User: The target is the YbaK/aminoacyl-tRNA synthetase-associated domain-containing protein from a Candidatus Uhrbacteria bacterium.

Target sequence: MPSVPVFDRIKDLLNTVGVQYDLKEHAPVFTSQAAADARGAKLEQGAKSLVLHVDKERYILAVISATKQADFHKLRDHLGVRKVRLATPEEVLKVTGCTIGSVPPFGNLLNLPTYVDPSLAMNEIIAFNPGSHTHSILMTYEDYADLVGPEVVAFAK

Starting minibinder: DLEEILEEVEEQFKKFLKQMRDVIEELAKKLGIKGKKGRKEFYKELMKQVKEMFKEYWQQQGILNSEEELDELDKALKKVLEEENQ

A model of the two together, with the target as the first chain:
């Protein structure tokens, strides 16, 4: 059977649990700053979801504020693995069904272990693309964390 | 080796642009953008943003860090984008 798009799965999850969220539709955005502008939100509230390759077939989801860059060595050391690298755009599409820039921070729905940097976790409200370049969801970090269960790890540069 | 890294970047970017063509085409249909000229302008405008997204993404790898290397990255991506817009 064809998989359900992650956007629909996120909406279903949020609605079923009864989480409050704001769903915005906007012109296509492909950069972090364009997304923040379209949302009327601060750049630091934007969740940047990075799919990282850890070993042959194992991937993780690293989530960090759009104002920061990830230090993969910190994640490597935390995980106790030999190497951590950014997944290629082809790998991102294959693993998540999403193009880069549209990957939501919902590793539970993507079957990816999820790690969140304090730079995002410190925001009361976070914003992200839910598998779409024309939509954004805003919700509390607290509700996100309760639903997704990410591990908080300091991996910003 | 900068030259080898840039070759890899260009190869990945070309493949990525093919992915994004499908996305942008679907967006044009959804947004009701009609006519060959309107579709072409829409595509061209969004592909500039896609280049910036890919550059931002690639910078996350931390492989190219100097101002000179980042300039070379930008030039390489612009070249590929111009070739793909033909």
């Amino acid at each position: 059977m064809p998989s359900v798009p992650v956007f629909d799965r996120i909406k279903d999850l949020l609605n079923t649990v009864g989480v409050q969220y704001d769903l915005k539709e906007h012109a296509p955005v492909f950069t972090s700053q364009a997304a923040a502008d379209a949302r009327g939100a601060k750049l630091e509230q934007g969740a940047k979801s990075l799919v990282l390759h850890v070993d042959k077939e194992r991937y993780i989801l690293a989530v960090i504020s759009a104002t920061k860059q990830a230090d993969f060595h910190k994640l490597r050391d935390h995980l106790g693995v030999r190497k951590v690298r950014l997944a290629t755009p082809e790998e991102v599409l294959k693993v998540t069904g999403c193009t880069i820039g549209s990957v939501p921070p919902f590793g539970n729905l993507l079957n990816l272990p999820t790690y969140v940097d304090p730079s995002l976790a410190m925001n009361e409200i976070i914003a992200f693309n839910p598998g779409s370049h024309t939509h954004s969801i805003l919700m509390t970090y607290e509700d996100y964390a309760d639903l997704v269960g990410p591990e908080v790890v300091a991996f910003a540069k | 080796d900068l030259e080898e890294i840039l070759e890899e970047v260009e190869e990945q970017f070309k493949k990525f642009l093919k992915q994004m063509r499908d996305v942008i085409e679907e967006l044009a249909k959804k947004l009701g953008i009609k006519g060959k000229k309107g579709r072409k302008e829409f595509y061209k405008e969004l592909m500039k943003q896609v280049k910036e997204m890919f550059k931002e993404y690639w910078q996350q790898q931390g492989i190219l860090n100097s101002e000179e290397e980042l300039d070379e990255l930008d030039k390489a991506l612009k070249k590929v984008l111009e070739e793909e817009n033909q």

Expert: Every structure and effect on binding described here comes from computation, not experiment.

User: Claim: the Leu46→Asn candidate binds better than the starting design. Agree or disagree?

Expert: Agree, it is predicted to bind better. In the binder's second helix, Leu46 rests against the target's Pro28 and Phe30, while Asn keeps only Phe30. A polar side chain may suit this spot, though the contacts don't explain the gain. This candidate becomes the incumbent.

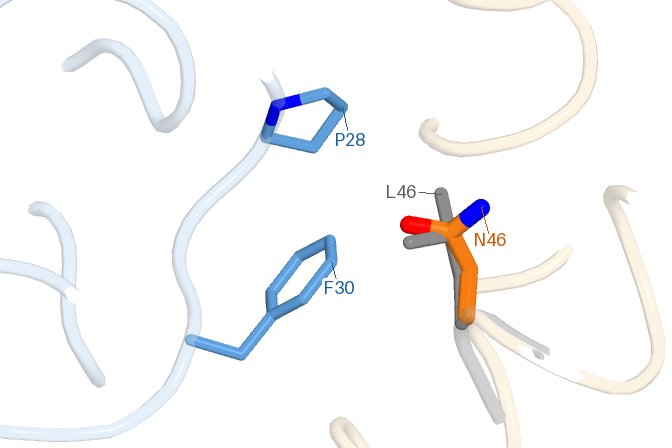
Leu46→Asn near the target's Pro28 and Phe30, with the old side chain gray, the new one orange and target residues blue. The close-ups each come from a single predicted structure, whose polar contacts are dashed; some don't hold up in repeat predictions, and the text doesn't count them.

User: Good or bad for binding: Phe16→Tyr, Phe42→Tyr, Tyr57→Phe and Trp58→Phe together?

Expert: Bad, by the prediction, so the incumbent stays. Without its hydroxyl, binder residue 57 in the second helix loses a hydrogen bond to the backbone of the target's Ala87. Binder Glu56 also loses its bond to target Ser32, while the other changed positions keep similar contacts. The missing bonds are plausible causes, but no change is isolated.

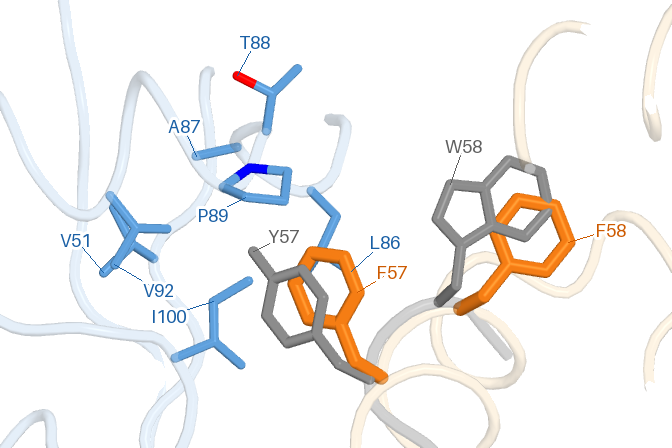
Tyr57→Phe and Trp58→Phe with the target's Leu86, Ala87, Pro89 and Ile100.

User: Is binding enhanced by Lys15→Arg, Val23→Met, Val50→Leu and Gln60→Lys?

Expert: No, predicted binding is greatly diminished, and the set is dropped. Near the end of the second helix, Gln60 lies against the target's Lys48 and Leu86. Lys there puts a positive charge beside Lys48, and repulsion may contribute to the decline. Arg15 keeps the salt bridge to target Glu90, Leu50 still meets target Phe30 and Met23 now reaches it, but binder Phe16 loses target Pro89.

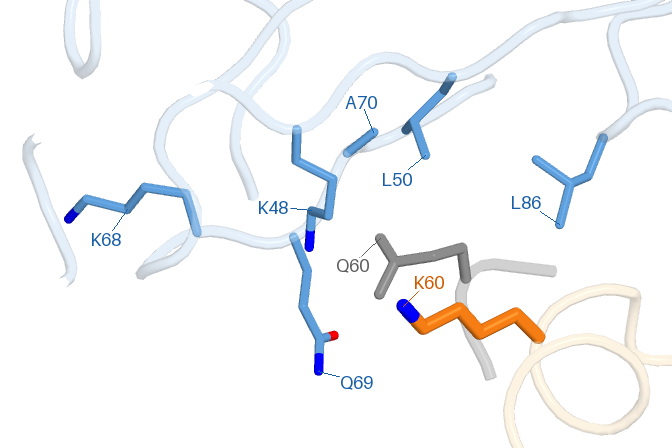
Gln60→Lys near the target's Lys48, Leu50 and Leu86.

User: Is binding impaired by Lys15→Arg, Met20→Leu, Met53→His and Phe54→Ile?

Expert: Yes, it is predicted to be severely impaired, so none is kept. In the second helix, His53 bonds to the backbone of target Phe30 but gives up methionine's packing against Phe30 and His133. Ile54 no longer reaches target Pro89, while Arg15 and Leu20 retain their partners. The new hydrogen bond may not repay the lost nonpolar contact, though the blame can't be divided.

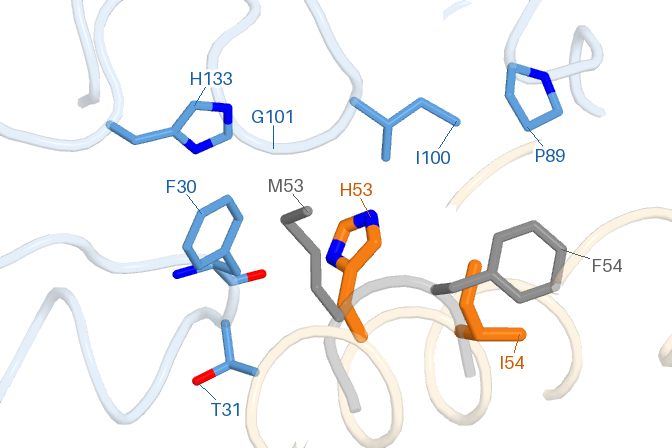
Met53→His and Phe54→Ile with the target's Phe30, Pro89, Ile100 and His133.

User: Is the Glu26→Gln candidate worth synthesizing if my goal is tighter binding?

Expert: Probably not; predicted binding looks about the same. Neither side chain at this first-helix position holds a steady contact with the target, so the charge seems to matter little. The incumbent stands.

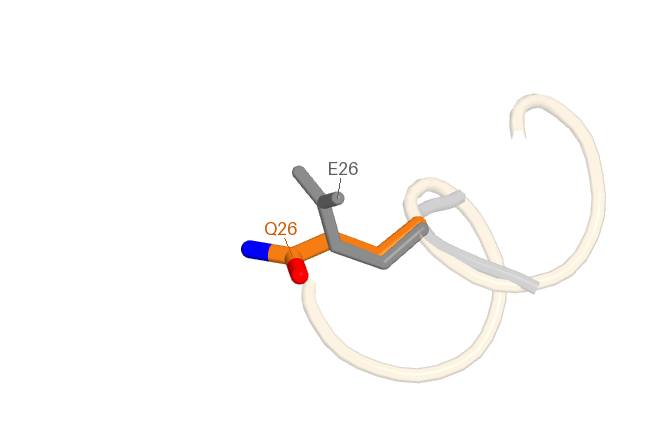
Glu26→Gln, with no target residue close enough to be drawn.

User: Is combining Phe16→His, Gln19→Ile, Glu26→Gln and Val50→Ala deleterious to binding?

Expert: No, it is predicted to be advantageous, and all four enter the incumbent. In the first helix, Gln19 meets only the target's Leu93, whereas Ile also covers Pro89 and Glu90. A branched nonpolar side chain plausibly fits this largely hydrophobic patch on a target helix, although the credit belongs to the set. His16 retains target Pro89 and Ile100, Gln26 stays clear of the target, and Ala50 lets go of target Phe30.

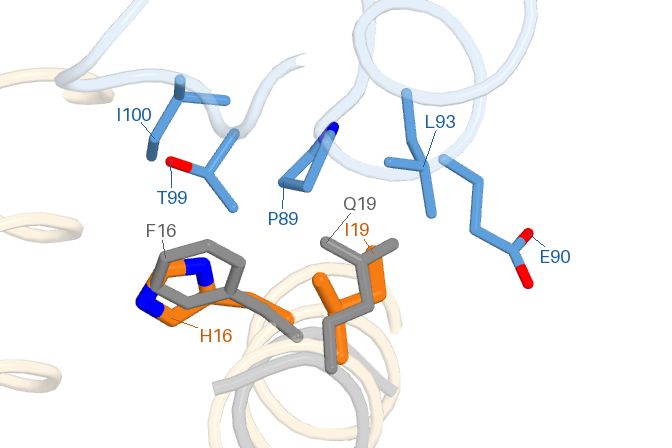
Gln19→Ile and Phe16→His with the target's Pro89, Glu90, Leu93 and Ile100.

User: Claim: Glu56→Ser gives a better binder than the incumbent. Agree or disagree?

Expert: Disagree; it is predicted to bind worse and is discarded. From the second helix, Glu56 lies along the target's Thr31 and Ser32 and hydrogen-bonds to Ser32, including its backbone. Serine keeps none of this, presumably because it is too short to reach.

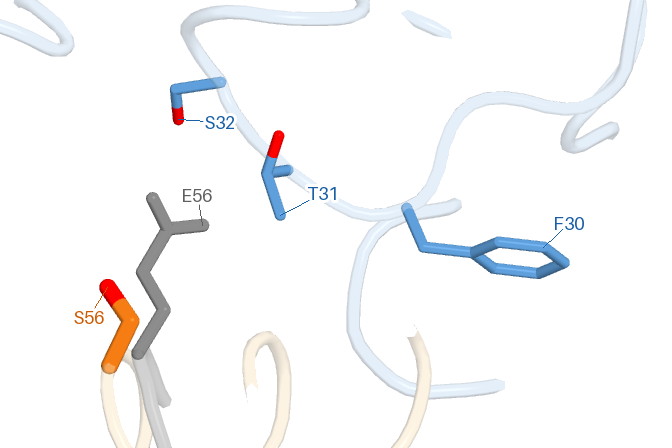
Glu56→Ser beside the target's Thr31 and Ser32.

User: Good or bad for binding: Glu52→Phe?

Expert: Neither, according to the prediction. Glu52, in the second helix, only grazes the target's Thr31, and Phe does the same. The ring apparently finds little to bury itself against, so Glu stays.

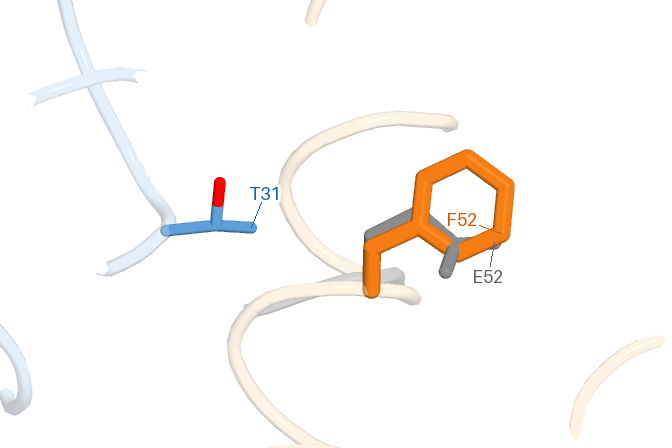
Glu52→Phe near the target's Thr31.

User: Is binding enhanced by Tyr57→Asn?

Expert: No, it is diminished in the prediction, so Tyr stays. The tyrosine ring sits against the target's Leu86 and Ile100 while its hydroxyl bonds to the Ala87 backbone. The shorter Asn merely brushes Leu86. The binder shifts, and its Gln12 loses target Thr88 and Pro89, suggesting that Tyr57 helps anchor the whole arrangement.

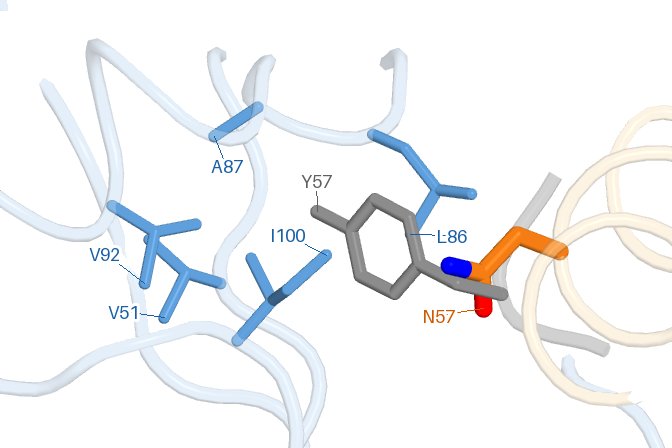
Tyr57→Asn with the target's Leu86, Ala87 and Ile100.

User: Is binding impaired by Lys15→Trp, Leu31→Ala, Gln59→Pro and Gln60→Tyr?

Expert: Yes, the predicted loss is large, and the incumbent holds. In the first helix, Trp15 cannot form the salt bridge to target Glu90, and Ala31 falls short of target Pro28. In the second, Tyr60 loses glutamine's hydrogen bond to target Lys48 and its packing with Leu50 and Leu86. Proline at 59 may also distort the helix. The binder settles differently, and any of these changes could contribute.

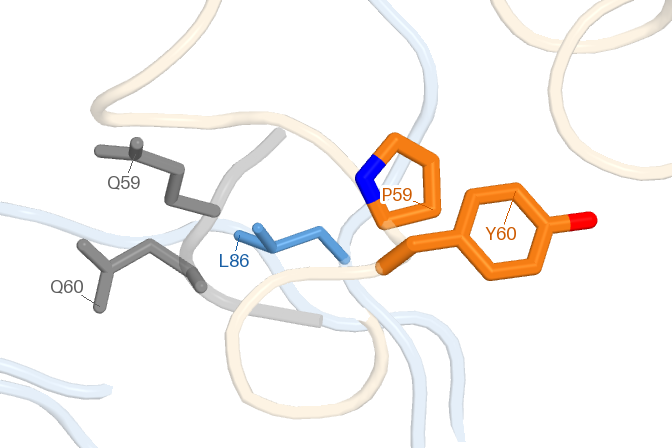
Gln60→Tyr and Gln59→Pro near the target's Leu86, with the old binder overlaid on the new pose.

User: Is Met53→Gly worth synthesizing for tighter binding?

Expert: Yes, likely worth it: predicted binding improves, making this the incumbent. Met53 presses against the target's Phe30, Ile100 and His133, while Gly only skims that surface. However, binder Met20 now reaches His133, Tyr57 gains target Leu50, and the backbone of Gln59 bonds to target Gln69. Removing bulk may let the binder nestle closer, outweighing glycine's usual cost in a helix.

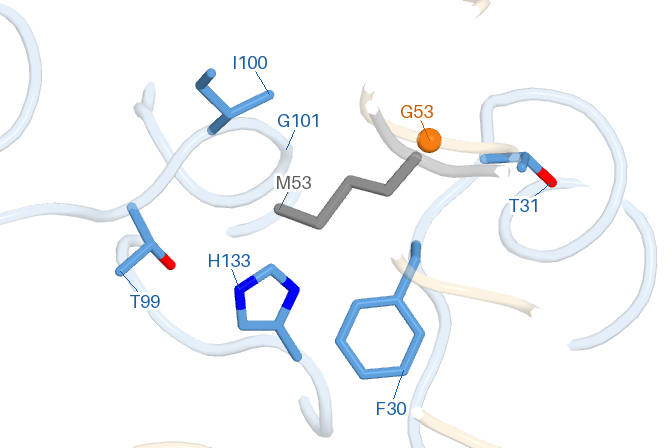
Met53→Gly facing the target's Phe30, Thr31, Ile100 and His133.

User: Is Lys30→Ile deleterious to binding?

Expert: No, it is predicted to be roughly neutral, and Lys stays. In the first helix, Lys30 forms a salt bridge with the target's Glu25 and a hydrogen bond with Thr134, and Ile loses both. Such polar pairings may add little when water competes for them.

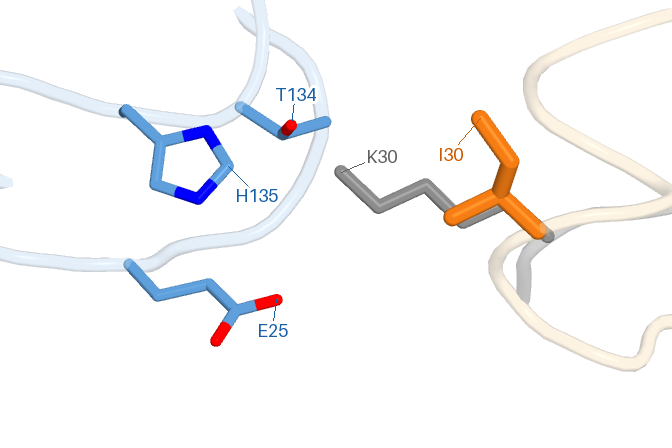
Lys30→Ile near the target's Glu25, Thr134 and His135.

User: Claim: Lys30→Tyr, Phe42→Ile, Asn46→Asp and Tyr57→Phe together beat the incumbent. Agree or disagree?

Expert: Disagree; predicted binding is far worse, so they are dropped. Phe57 again lacks the bond to target Ala87 and also loses target Leu50. Ile42, in the second helix, no longer reaches target Pro28. Tyr30 trades its polar partners for target Met1, while Asp46 stays on target Phe30. This fits a role for the Tyr57 hydroxyl without isolating it.

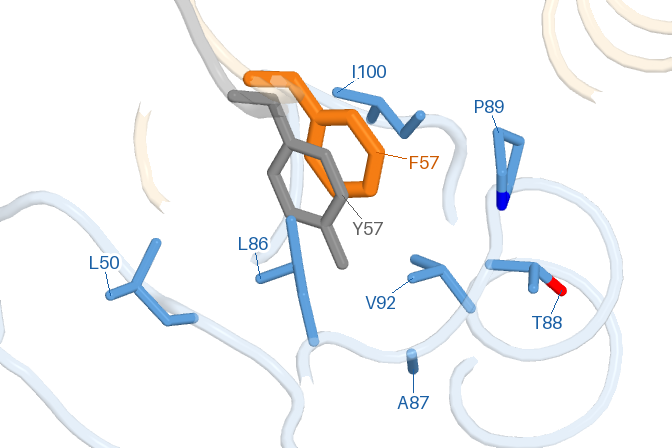
Tyr57→Phe with the target's Leu50, Leu86, Ala87 and Ile100.

User: Good or bad for binding: Val9→Ala, Ile19→Gln, Gly53→Ser and Trp58→Ile?

Expert: Very bad, in the prediction, and the incumbent remains. Gln19 gains a bond to the backbone of target Pro89 but gives up packing with Pro89 and Glu90. Ser53 bonds to the target's Phe30 backbone, while binder Met20 loses target His133. Positions 9 and 58 have little or no target contact either way. Weaker packing may outweigh the added bonds, though changes within the binder could also matter.

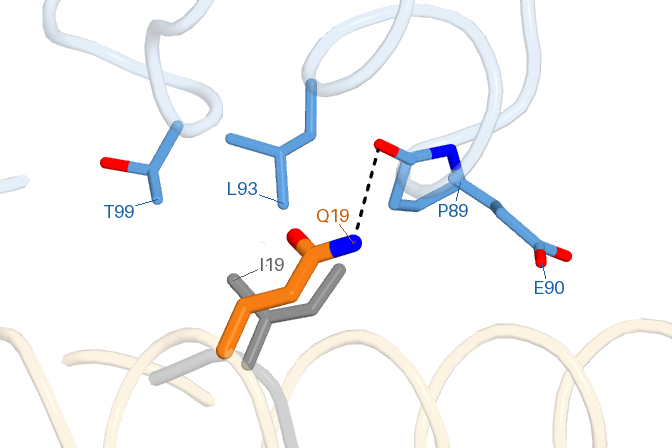
Ile19→Gln with the target's Pro89, Glu90 and Leu93.

User: Is binding enhanced by Gln49→Gly?

Expert: No, it is essentially unaltered in the prediction, so Gln stays. This second-helix side chain leans on the target's Phe30, which Gly only brushes. The contact seems dispensable, perhaps because binder Met20 and Asn46 also cover that ring.

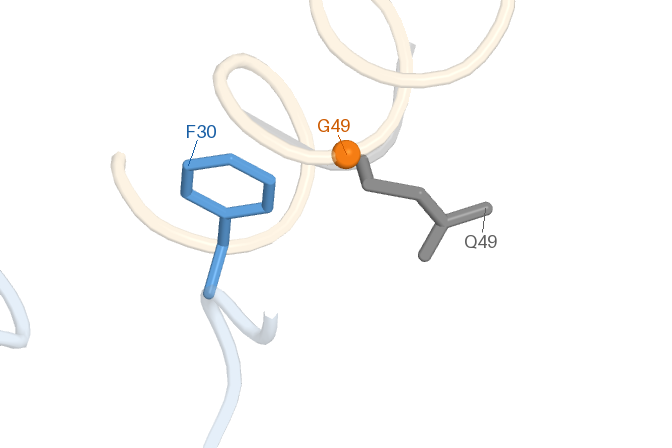
Gln49→Gly beside the target's Phe30.

User: Is binding impaired by Gln49→His, Glu56→Gln, Tyr57→Gln and Trp58→Phe?

Expert: Yes, it is predicted to be impaired, and the set is dropped. Gln56 keeps the hydrogen bonds to target Ser32 but cannot make glutamate's salt bridge with Lys48. Gln57 retains tyrosine's nonpolar neighbors but loses the bond to target Ala87. His49 and Phe58 keep much the same contacts. Either missing polar link could account for the decline.

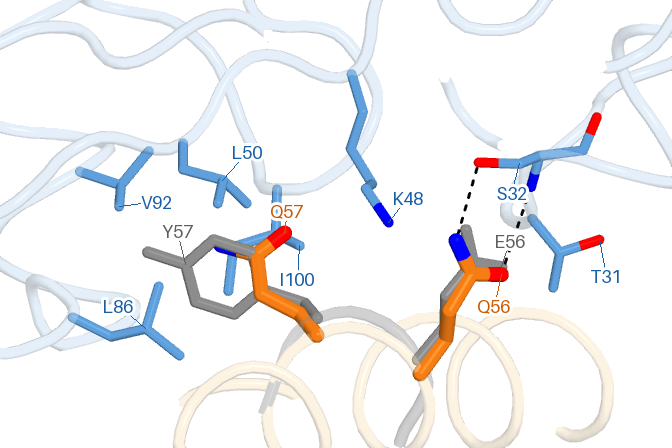
Tyr57→Gln and Glu56→Gln with the target's Ser32, Lys48, Leu86 and Ile100.

User: Which design comes out best?

Expert: The Met53→Gly candidate, which also carries Phe16→His, Gln19→Ile, Glu26→Gln, Leu46→Asn and Val50→Ala. It is predicted to bind far better than the start, with a confidently modelled interface.

Final sequence: DLEEILEEVEEQFKKHLKIMRDVIEQLAKKLGIKGKKGRKEFYKENMKQAKEGFKEYWQQQGILNSEEELDELDKALKKVLEEENQ

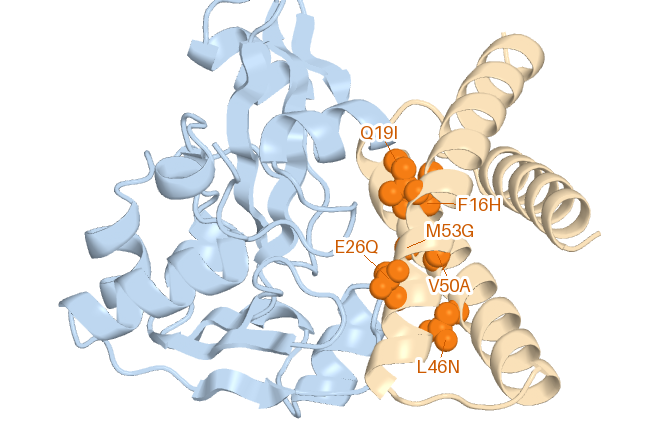
The final complex, with the target pale blue, the binder pale orange and side chains that differ from the start as orange spheres.

User: What does this target want from a binder?

Expert: The clearest evidence comes from single changes in the binder's second helix. The predictions favor Tyr57, with its ring against the target's Leu50, Leu86 and Ile100 and its hydroxyl bonded to the Ala87 backbone. They also favor Glu56, long enough to reach target Ser32 and charged to pair with Lys48. Around target Phe30, they prefer Gly to Met at 53 and Asn to Leu at 46.

Combined changes give weaker support for nonpolar Ile19 on the target's Pro89 and Leu93, positive Lys15 opposite Glu90, Phe54 against Pro89, and neutral, polar Gln60 beside Lys48. Binder positions 26, 30, 49 and 52 tolerate the single changes tried without a clear predicted gain.

The predictions argue against shortening binder residues 56 or 57. More tentatively, they disfavor removing the Tyr57 hydroxyl, placing a positive charge or bulky ring at 60, and trading nonpolar packing for an extra hydrogen bond.